Designing an antibody against Brevundimonas Bsl6731

An arginine in one loop of the target stands out from the chosen site, its long, positively charged side chain close to a patch of valines and leucines. The target is the Bsl6731 protein from Brevundimonas, possibly just one domain of it, and the binder is an antibody Fv made of VH and VL chains. Every structure and every reported effect on binding is a computational prediction, not an experimental measurement.

Target sequence: MSDALPDRLSVDPDSPFHNAELLARGVGIRFKGEEKTNVEEYCVSEGWVRLAVGNRVDRRGKALTVKLQGPVEPFIKGE

Starting design: VH: QVQLQQPGAELVKPGASVKLSCKASGYTSKYYEMNWVKQRPGQGLEWIGNIFLLDGKTNYNERFKSKATLTVDTSSSTAYMQLSSLTSDDSAVYYCAREELLPDIGFYWGQGTLVTVSA VL: EIVMTQAAPSVPVTPGESVSISCRSSKSVLRSSLYSELYWFLQRPGQSPQLLIYRVSDRASGVPDRFSGSGSGTAFTLRISRVEAEDVGVYYCLQSTVDGSTFGAGTKLELK

Modelled complex:
């Protein structure tokens, strides 16, 4: 079917932007032209990524992240 | 480039405590963990624990929970590890290793402090 | 505790050959669905360890492209093409998860 990636995608299963089937195909993210591997969530139209801070968690037990602004290009790995 | 300064050696008596320092110089981000690693002569690397700068929270290898205490002084860019109740088994080189997490990954090692526990 | 196994304690090699060093974890070290915090270090004789590879396959700054990492989940490989004399030393993998970090026991690369 379509290989188009959504505008926004999250690895958090509790997020409304989670898509386990799509994530299982292997999603890569280029941020400001460079591939990043610690991306927990992205949004193309708003131009940001949330990067994991190592293995640290917030007070809810979710990954601690930092939001960085810039151009985002998601892609399916292996294409 | 981050550089880590550790004292070269510490000679201590059994039963005492020692506080090892690791001073960072050069630019660093606020998103880093300081790791501490033990290496006995001729043996491999053993992870002791780490401390996250931003909130001071620690993770310890279970084997070292009652032996090591990790702290950080952000005003002086110095991390510390206190080793308590020293025995001959604690004689080793102890490395600090600064793990930079954002925006880019870095992993920088000190030269190590040789701790010798001798009566 | 996650145990990291480097099955080969030493690997003899002739300069110019390619070699692979394995590291296997007792549990998955995959963080979420996107990456694993898995490092490779080289410790040359008499020196501190140095970072070669982070996040399974990313080369650290200044590391030659003859070093490459691969793997996923529980099985990871460091590949060294065209081994040089300066590559002699002990190679360690390190996993990092929310429960802490664990080194493998090391694999010594030796020239024949």
């Amino acid at each position: 079917m379509s290989d188009a990636l959504p505008d926004r995608l999250s690895v958090d299963p509790d997020s409304p932007f989670h898509n386990a089937e799509l994530l299982a195909r292997g999603v890569g993210i280029r941020f400001k032209g460079e591939e990043k591997t610690n991306v927990e969530e992205y949004c193309v139209s708003e131009g940001w990524v949330r990067l994991a801070v190592g293995n640290r968690v917030d007070r809810r037990g979710k990954a601690l992240t930092v939001k960085l602004q810039g151009p985002v290009e998601p892609f399916i790995k292996g294409e | 480039q981050v550089q880590l300064q550790q004292p070269g050696a510490e000679l201590v008596k059994p039963g005492a405590s020692v506080k090892l320092s690791c001073k960072a110089s050069g630019y660093t981000s606020k998103y880093y963990e300081m790791n501490w690693v033990k290496q006995r002569p001729g043996q491999g690397l053993e992870w002791i624990g780490n401390i996250f700068l931003l909130d001071g929270k620690t993770n310890y290898n279970e084997r070292f929970k009652s032996k090591a205490t990790l702290t950080v002084d952000t005003s002086s860019s110095t991390a510390y590890m206190q080793l308590s109740s020293l025995t001959s088994d604690d004689s080793a080189v102890y490395y600090c290793a600064r793990e930079e997490l954002l925006p880019d990954i870095g992993f920088y090692w000190g030269q190590g402090t040789l701790v010798t526990v001798s009566a | 505790e996650i145990v990291m196994t480097q099955a080969a304690p030493s690997v003899p090699v002739t300069p110019g050959e390619s070699v692979s060093i394995s590291c296997r974890s007792s549990k998955s070290v995959l963080r979420s669905s996107l990456y694993s915090e898995l490092y490779w270090f080289l410790q040359r004789p008499g020196q501190s360890p140095q970072l070669l590879i982070y996040r399974v396959s990313d080369r650290a700054s200044g590391v030659p492209d003859r070093f490459s990492g691969s793997g996923s989940g529980t099985a990871f490989t460091l590949r060294i093409s065209r081994v040089e004399a300066e590559d002699v030393g002990v190679y360690y993998c390190l996993q990092s998860t929310v429960d802490g970090s664990t080194f493998g026991a090391g694999t010594k690369l030796e020239l024949k």

Residues are numbered sequentially along each chain, not by an antibody convention. The arginine is target Arg56, which initially meets VH Glu33, Asn50, Phe52 and Lys57. VH also covers the target's hydrophobic Leu51, Val53, Leu64 and Val66, while VL faces mostly polar residues, including target Thr37, Asn38, Glu40 and Asn55. Each design is built on and compared with the template, meaning the best design so far.

What does VL Ser33Asp do? This CDR-L1 serine only grazes target Val11 and Leu23. The design ranks worse. It cannot be placed reliably on the target, so its contacts are unknown, but a charged carboxylate may be a poor neighbor for those hydrophobic side chains.

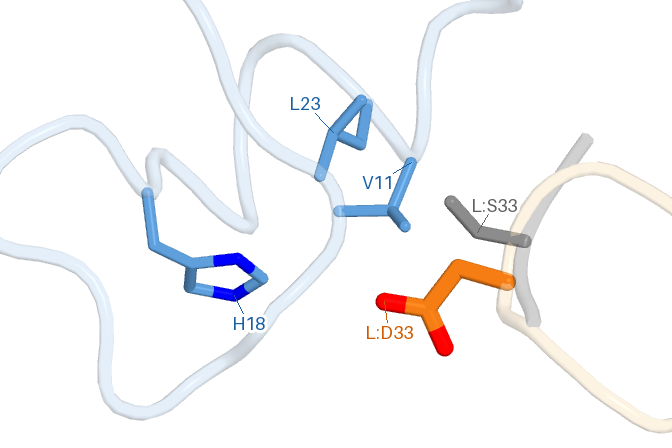
VL Ser33Asp near target Val11, His18 and Leu23, with the old side chain gray, the new one orange and target residues blue. In every panel, a dashed line is a polar contact in that particular model; the discussion ignores those that don't recur across predictions.

How do VH Lys57Asp and VL Tyr35Arg fare together? Lys57, in CDR-H2, has a backbone hydrogen bond with target Arg56, and Tyr35, in CDR-L1, rests against target Thr37 and Asn38. The pair ranks worse. No dependable binding position emerges, and the effects of the charge reversal and the tyrosine replacement cannot be separated.

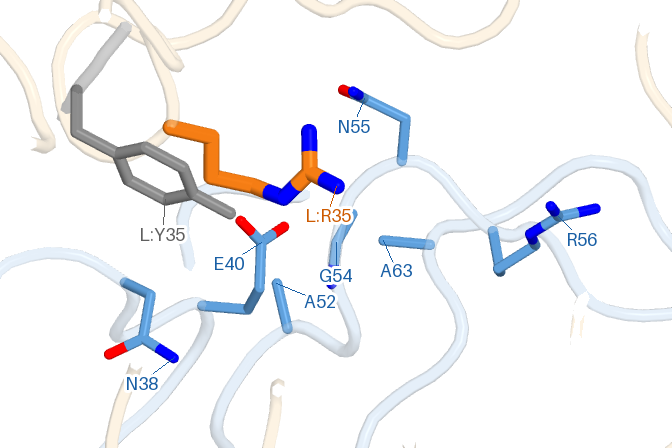
VL Tyr35Arg, overlaid on the template's pose, near target Asn38, Glu40, Asn55 and Arg56.

What follows from VH Tyr31Asn with VL Arg31Ser? The CDR-H1 tyrosine lies against target Val53 and Val66. The CDR-L1 arginine presses against target Asn55 and hydrogen-bonds to it and to the backbone of Gly54. This design ranks far worse, with an uncertain placement. Both replacements are smaller, so either could leave part of the site uncovered.

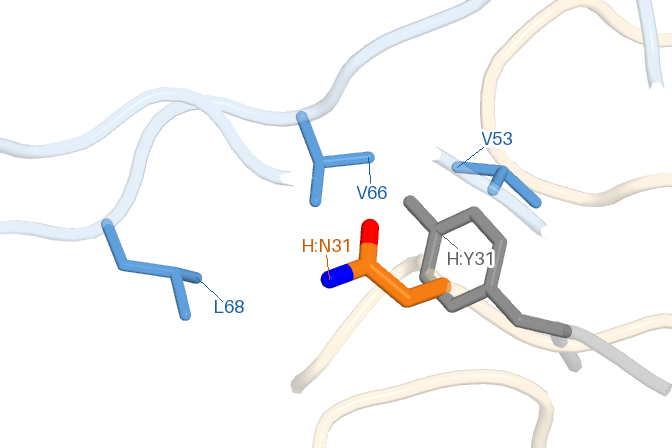
VH Tyr31Asn beside target Val53, Val66 and Leu68.

What about VL Tyr35Thr with VL Glu37Ala? Tyr35 covers target Thr37 and Asn38, while Glu37 just brushes target Gly54 and Asn55. The result ranks far worse, and the model finds no convincing fit. Shortening both CDR-L1 side chains may leave a gap, though neither change is tested alone.

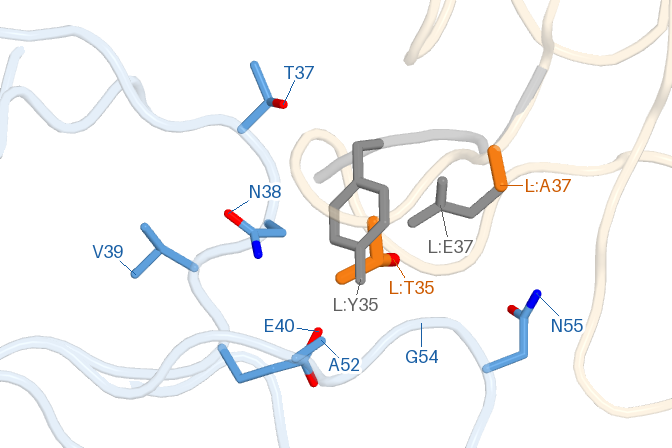
VL Tyr35Thr and Glu37Ala, overlaid on the template's pose, near target Thr37, Asn38, Gly54 and Asn55.

How does VL Gly100Thr compare? This CDR-L3 glycine has no consistent contact with the target. The change ranks worse and leaves the binding position unclear. Contacts offer no explanation, but glycine allows backbone shapes that threonine resists, and the loop may need one.

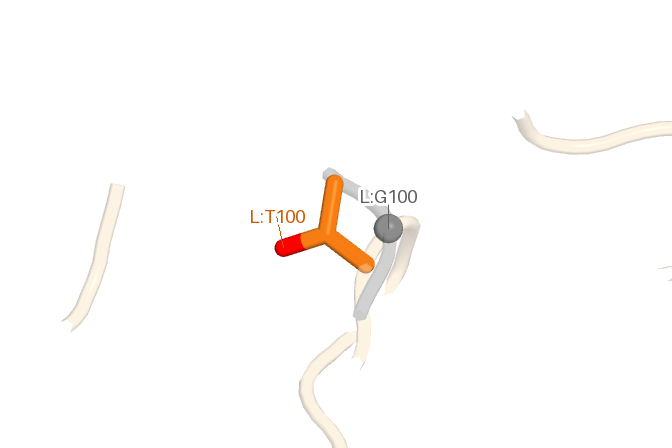
VL Gly100Thr, with no target residue near enough to draw.

What happens when VH Lys57Asp is paired with VL Glu37Tyr? The lysine has its backbone hydrogen bond with target Arg56, and the glutamate skims target Gly54 and Asn55. The design ranks worse, without a trustworthy pose. The bulky ring might crowd the target loop, but the aspartate could equally be responsible.

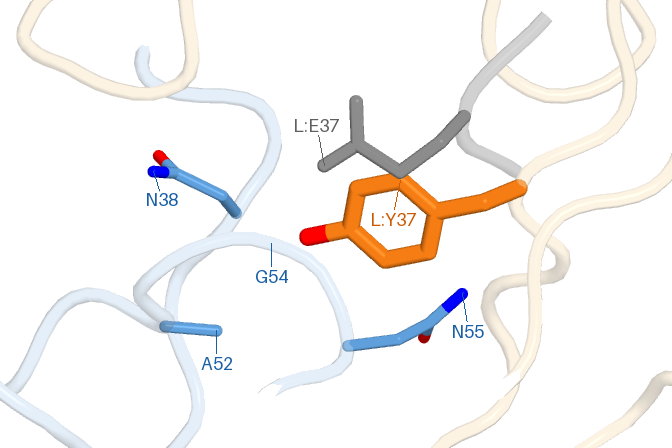
VL Glu37Tyr near target Asn38, Ala52, Gly54 and Asn55.

What does VL Tyr35Leu do alone? The tyrosine ring sits against target Thr37 and Asn38. Leucine ranks worse, and its placement is unresolved. In this template, a purely hydrophobic side chain may suit those polar neighbors less well than a ring with a hydroxyl group.

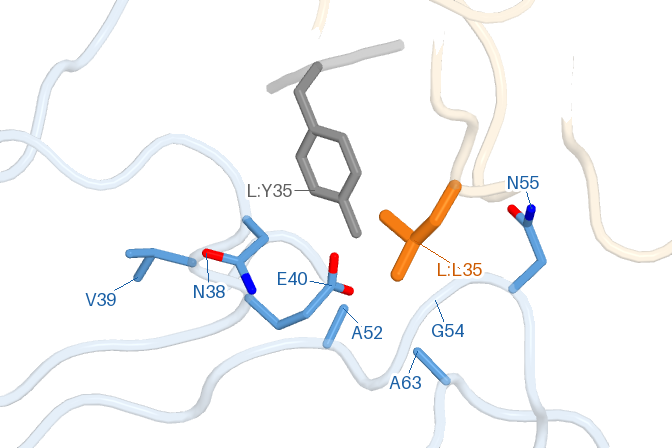
VL Tyr35Leu, overlaid on the template's pose, near target Asn38, Val39, Glu40 and Asn55.

How does VL Arg31Tyr fare? The arginine hydrogen-bonds to target Asn55 and the Gly54 backbone, and also lies along Asn55. Tyrosine ranks far worse, with no reliable pose. Although large, it lacks arginine's charge and flexible, hydrogen-bond-donating arm, so size alone is probably insufficient.

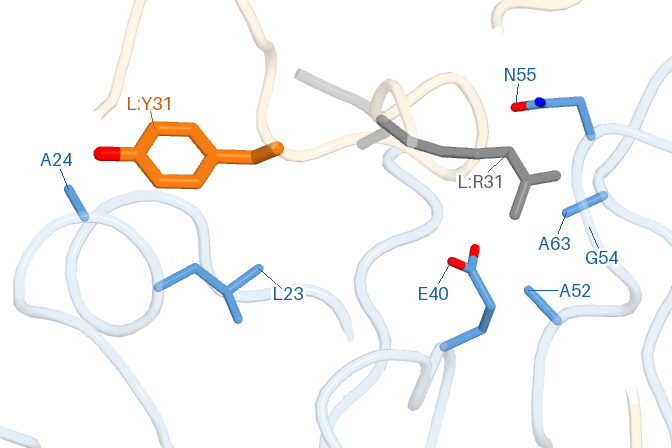
VL Arg31Tyr, overlaid on the template's pose, near target Glu40, Ala52, Gly54 and Asn55.

What comes of VH Phe52Ala with VL Val98Gly? Phe52, in CDR-H2, nestles against target Val53, Arg56 and Leu64, and Val98, in CDR-L3, leans on target Asn55. Together they rank worse, and no clear binding position is found. Both changes remove nonpolar surface, a plausible cost that cannot be divided between them. The starting design is still the template.

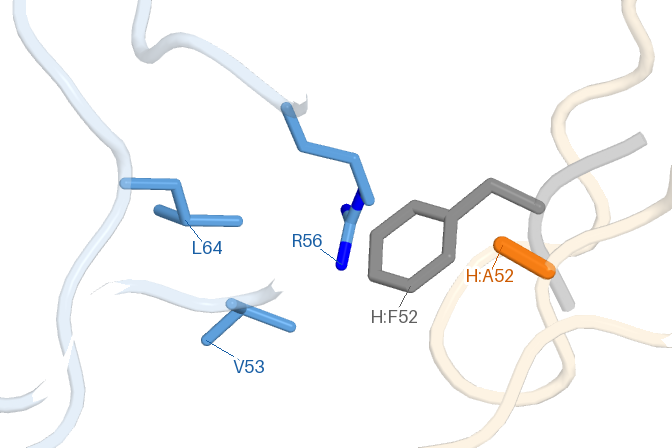
VH Phe52Ala beside target Val53, Arg56 and Leu64.

What do VH Leu102Ile and VL Asp99Gln do together? Leu102, in CDR-H3, sits against target Leu51, Val53 and Val66, while Asp99, in CDR-L3, makes no lasting target contact. The design ranks better and becomes the template. Isoleucine still meets Leu51 and Val53 but no longer Val66, and the glutamine stays clear of the target. The contacts do not explain the gain, which could come from either change.

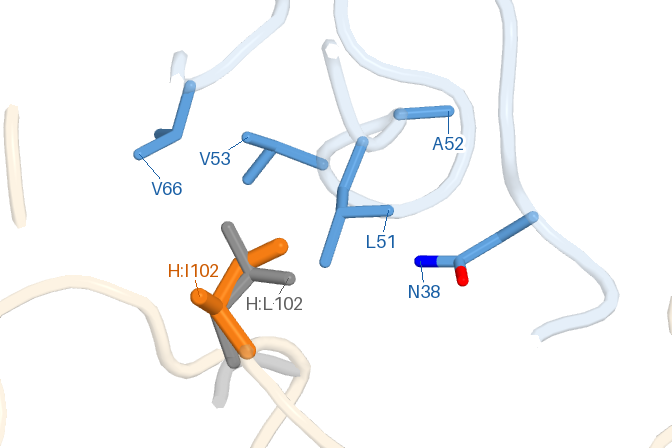
VH Leu102Ile among target Asn38, Leu51, Ala52, Val53 and Val66.

What is the effect of VH Glu33Gln? This CDR-H1 glutamate lies against target Arg56 and forms a salt bridge with it. The design ranks about the same and is not carried forward. Glutamine hydrogen-bonds to Arg56 instead, while VH Ile102 reaches target Val66 and VH Lys57 loses its backbone hydrogen bond. A neutral polar partner appears able to stand in for the charge.

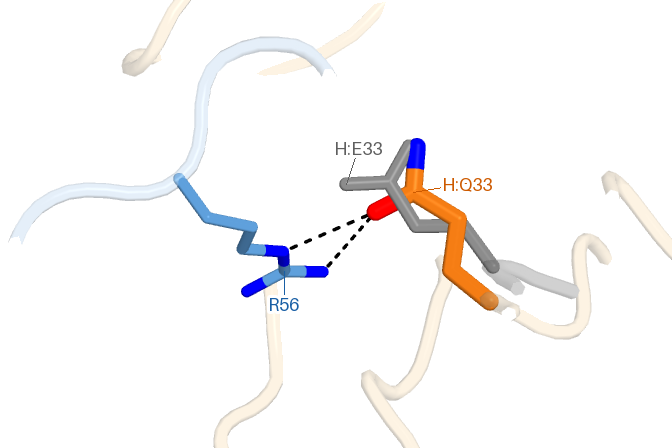
VH Glu33Gln beside target Arg56.

How does VL Arg31Ser fare by itself? In this template, the arginine rests on target Asn55 and hydrogen-bonds to it. Serine ranks far worse and gives no credible pose. It is probably too short to do the same job. Taken with the tyrosine result, this suggests a need for arginine's combination of reach and polar chemistry.

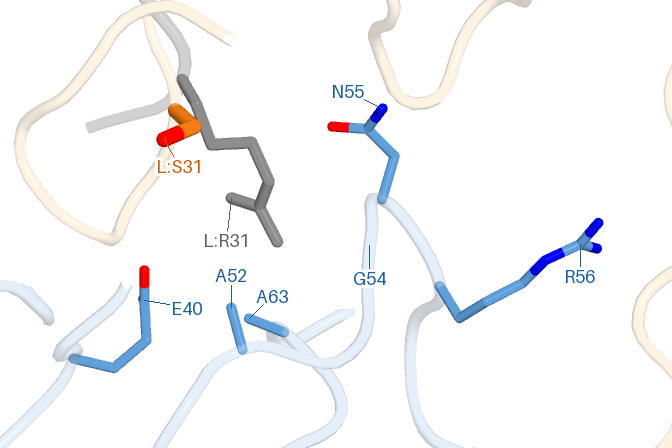
VL Arg31Ser, overlaid on the template's pose, near target Glu40, Gly54, Asn55 and Arg56.

What about the neighboring change, VL Ser32Ile? The serine, which initially hydrogen-bonded to target Glu40, now only lightly touches that residue and Val11. The design ranks far worse, and its placement is uncertain. A branched hydrophobic side chain may crowd this spot while offering the Glu40 carboxylate no hydrogen bond.

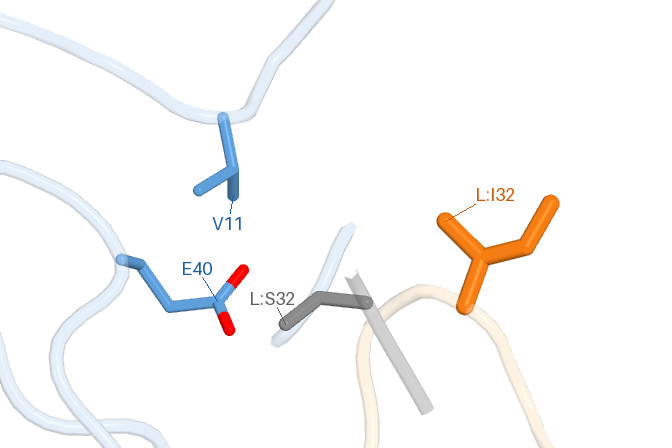
VL Ser32Ile beside target Val11 and Glu40.

What does VH Tyr32Ser do? This CDR-H1 tyrosine has no persistent contact with the target. The change ranks better, giving a new template. Serine does not engage the target either, but VL Arg55, in CDR-L2, regains a hydrogen bond to target Asn38 that it had at the start. The benefit is presumably indirect, perhaps through how the loops settle.

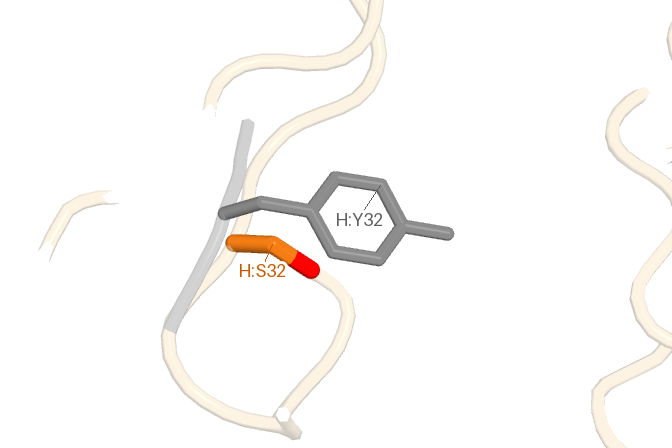
VH Tyr32Ser, with no target residue within drawing range.

How do VH Phe107Tyr and VL Val56Ala compare? Neither original residue, in CDR-H3 and CDR-L2 respectively, stays in touch with the target. The pair ranks worse. The replacements also stay clear, and although VL Arg55 now leans on target Thr37, the contacts do not account for the decline. Packing within the antibody may be disturbed.

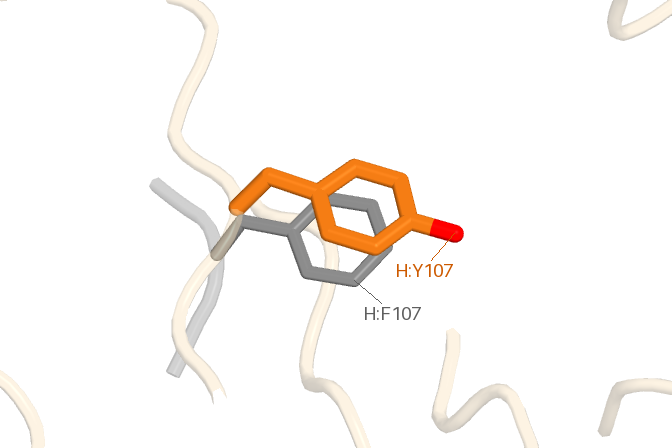
VH Phe107Tyr, with no target residue close enough to show.

What happens with VH Lys57Asp and VH Ile102Leu? Lys57 now only grazes target Arg56, and Ile102 lies against target Leu51, Val53 and Val66. The design ranks worse. Asp57 forms a salt bridge with Arg56 and leucine keeps the same hydrophobic partners, but VL Arg55 loses its hydrogen bond to target Asn38. A new salt bridge does not guarantee progress. Each design containing Lys57Asp has ranked worse, though it never appears alone.

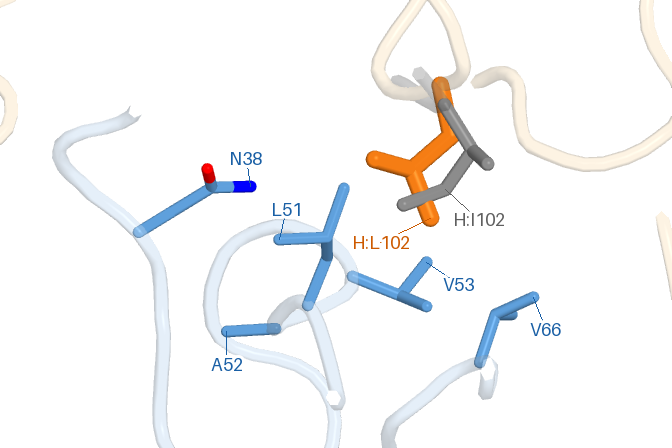
VH Ile102Leu among target Asn38, Leu51, Ala52, Val53 and Val66.

What results from VH Tyr31Met, VH Ile51Leu and VL Thr97Gly? Tyr31 covers target Val53 and Val66, Ile51 brushes target Arg56, and Thr97 brushes target Asn55. The combination ranks far worse. Yet each replacement keeps those partners, and VL Arg55 adds contact with target Thr37, so the contacts leave the drop unexplained. Losing the ring or loosening CDR-L3 with glycine could each contribute.

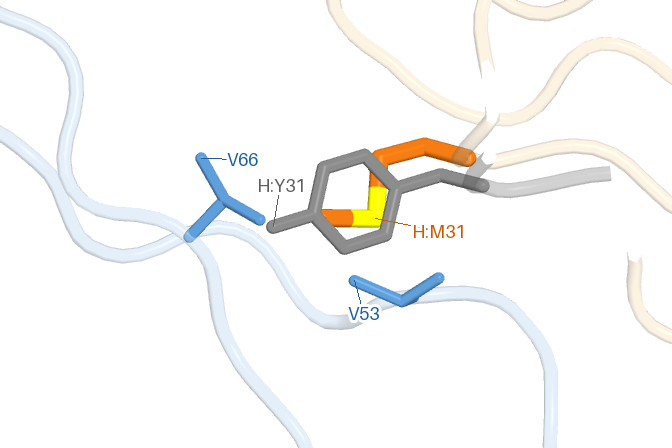
VH Tyr31Met beside target Val53 and Val66.

How do VH Ile102Leu, VH Gly106Ile and VL Tyr35Arg fare together? Ile102 meets target Leu51, Val53 and Val66, Gly106 in CDR-H3 has no regular target contact, and Tyr35 rests on target Thr37 and Asn38. This design ranks better and becomes the template. The antibody shifts on the target. Leu102 keeps the hydrophobic partners, Ile106 stays off the target, and Arg35 only skims target Asn55.

Meanwhile, VL Arg55 and Asp58 move against target Thr37. VL Arg31 and Arg55 lose their hydrogen bonds to target Asn55 and Asn38 respectively, and VL Leu34 leaves target Val11. The new seating may explain the gain, but no single change can be credited. Both Ile102Leu and Tyr35Arg appeared in designs that ranked worse, so their company may matter.

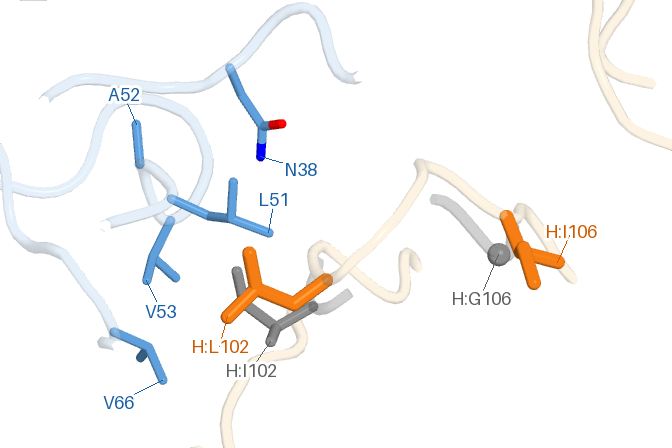
VH Ile102Leu and Gly106Ile, with target Asn38, Leu51, Ala52, Val53 and Val66.

That design is the best overall and ranks far better than the start, with moderate confidence in its predicted interface. It carries VH Tyr32Ser and Gly106Ile and VL Tyr35Arg and Asp99Gln, with VH position 102 back to leucine.

Final design: VH: QVQLQQPGAELVKPGASVKLSCKASGYTSKYSEMNWVKQRPGQGLEWIGNIFLLDGKTNYNERFKSKATLTVDTSSSTAYMQLSSLTSDDSAVYYCAREELLPDIIFYWGQGTLVTVSA VL: EIVMTQAAPSVPVTPGESVSISCRSSKSVLRSSLRSELYWFLQRPGQSPQLLIYRVSDRASGVPDRFSGSGSGTAFTLRISRVEAEDVGVYYCLQSTVQGSTFGAGTKLELK

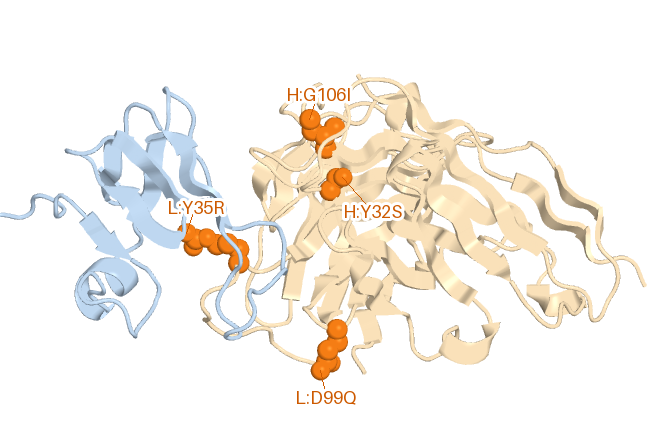
The whole final complex, with the target pale blue, the binder pale orange and side chains that differ from the start as orange spheres.

For this target, the predictions favor hydrophobic cover over Leu51, Val53, Leu64 and Val66, supplied by aromatic VH Tyr31 and Phe52, VH Leu101, and leucine or isoleucine at VH 102. Target Arg56 suits polar partners: VH Asn50, and glutamate or glutamine at VH 33. VH Asp104 pairs with target Lys36, though it also lies near the like-charged target Glu34. On VL, Arg55 and Asp58 engage the target's Thr37 and Asn38 loop, while the Ser96 backbone and Val98 meet target Asn55.

The predictions also favor keeping arginine at VL 31, although its hydrogen bond is absent from the final pose, along with small serines at VL 32 and 33 and glycine at VL 100. They argue against isoleucine at VL 32, aspartate at VL 33 and leucine at VL 35, and more tentatively against aspartate at VH 57 or trimming the VH aromatics that touch the target. Positions outside the interface deserve attention too, since serine at VH 32 ranks better without any steady contact of its own.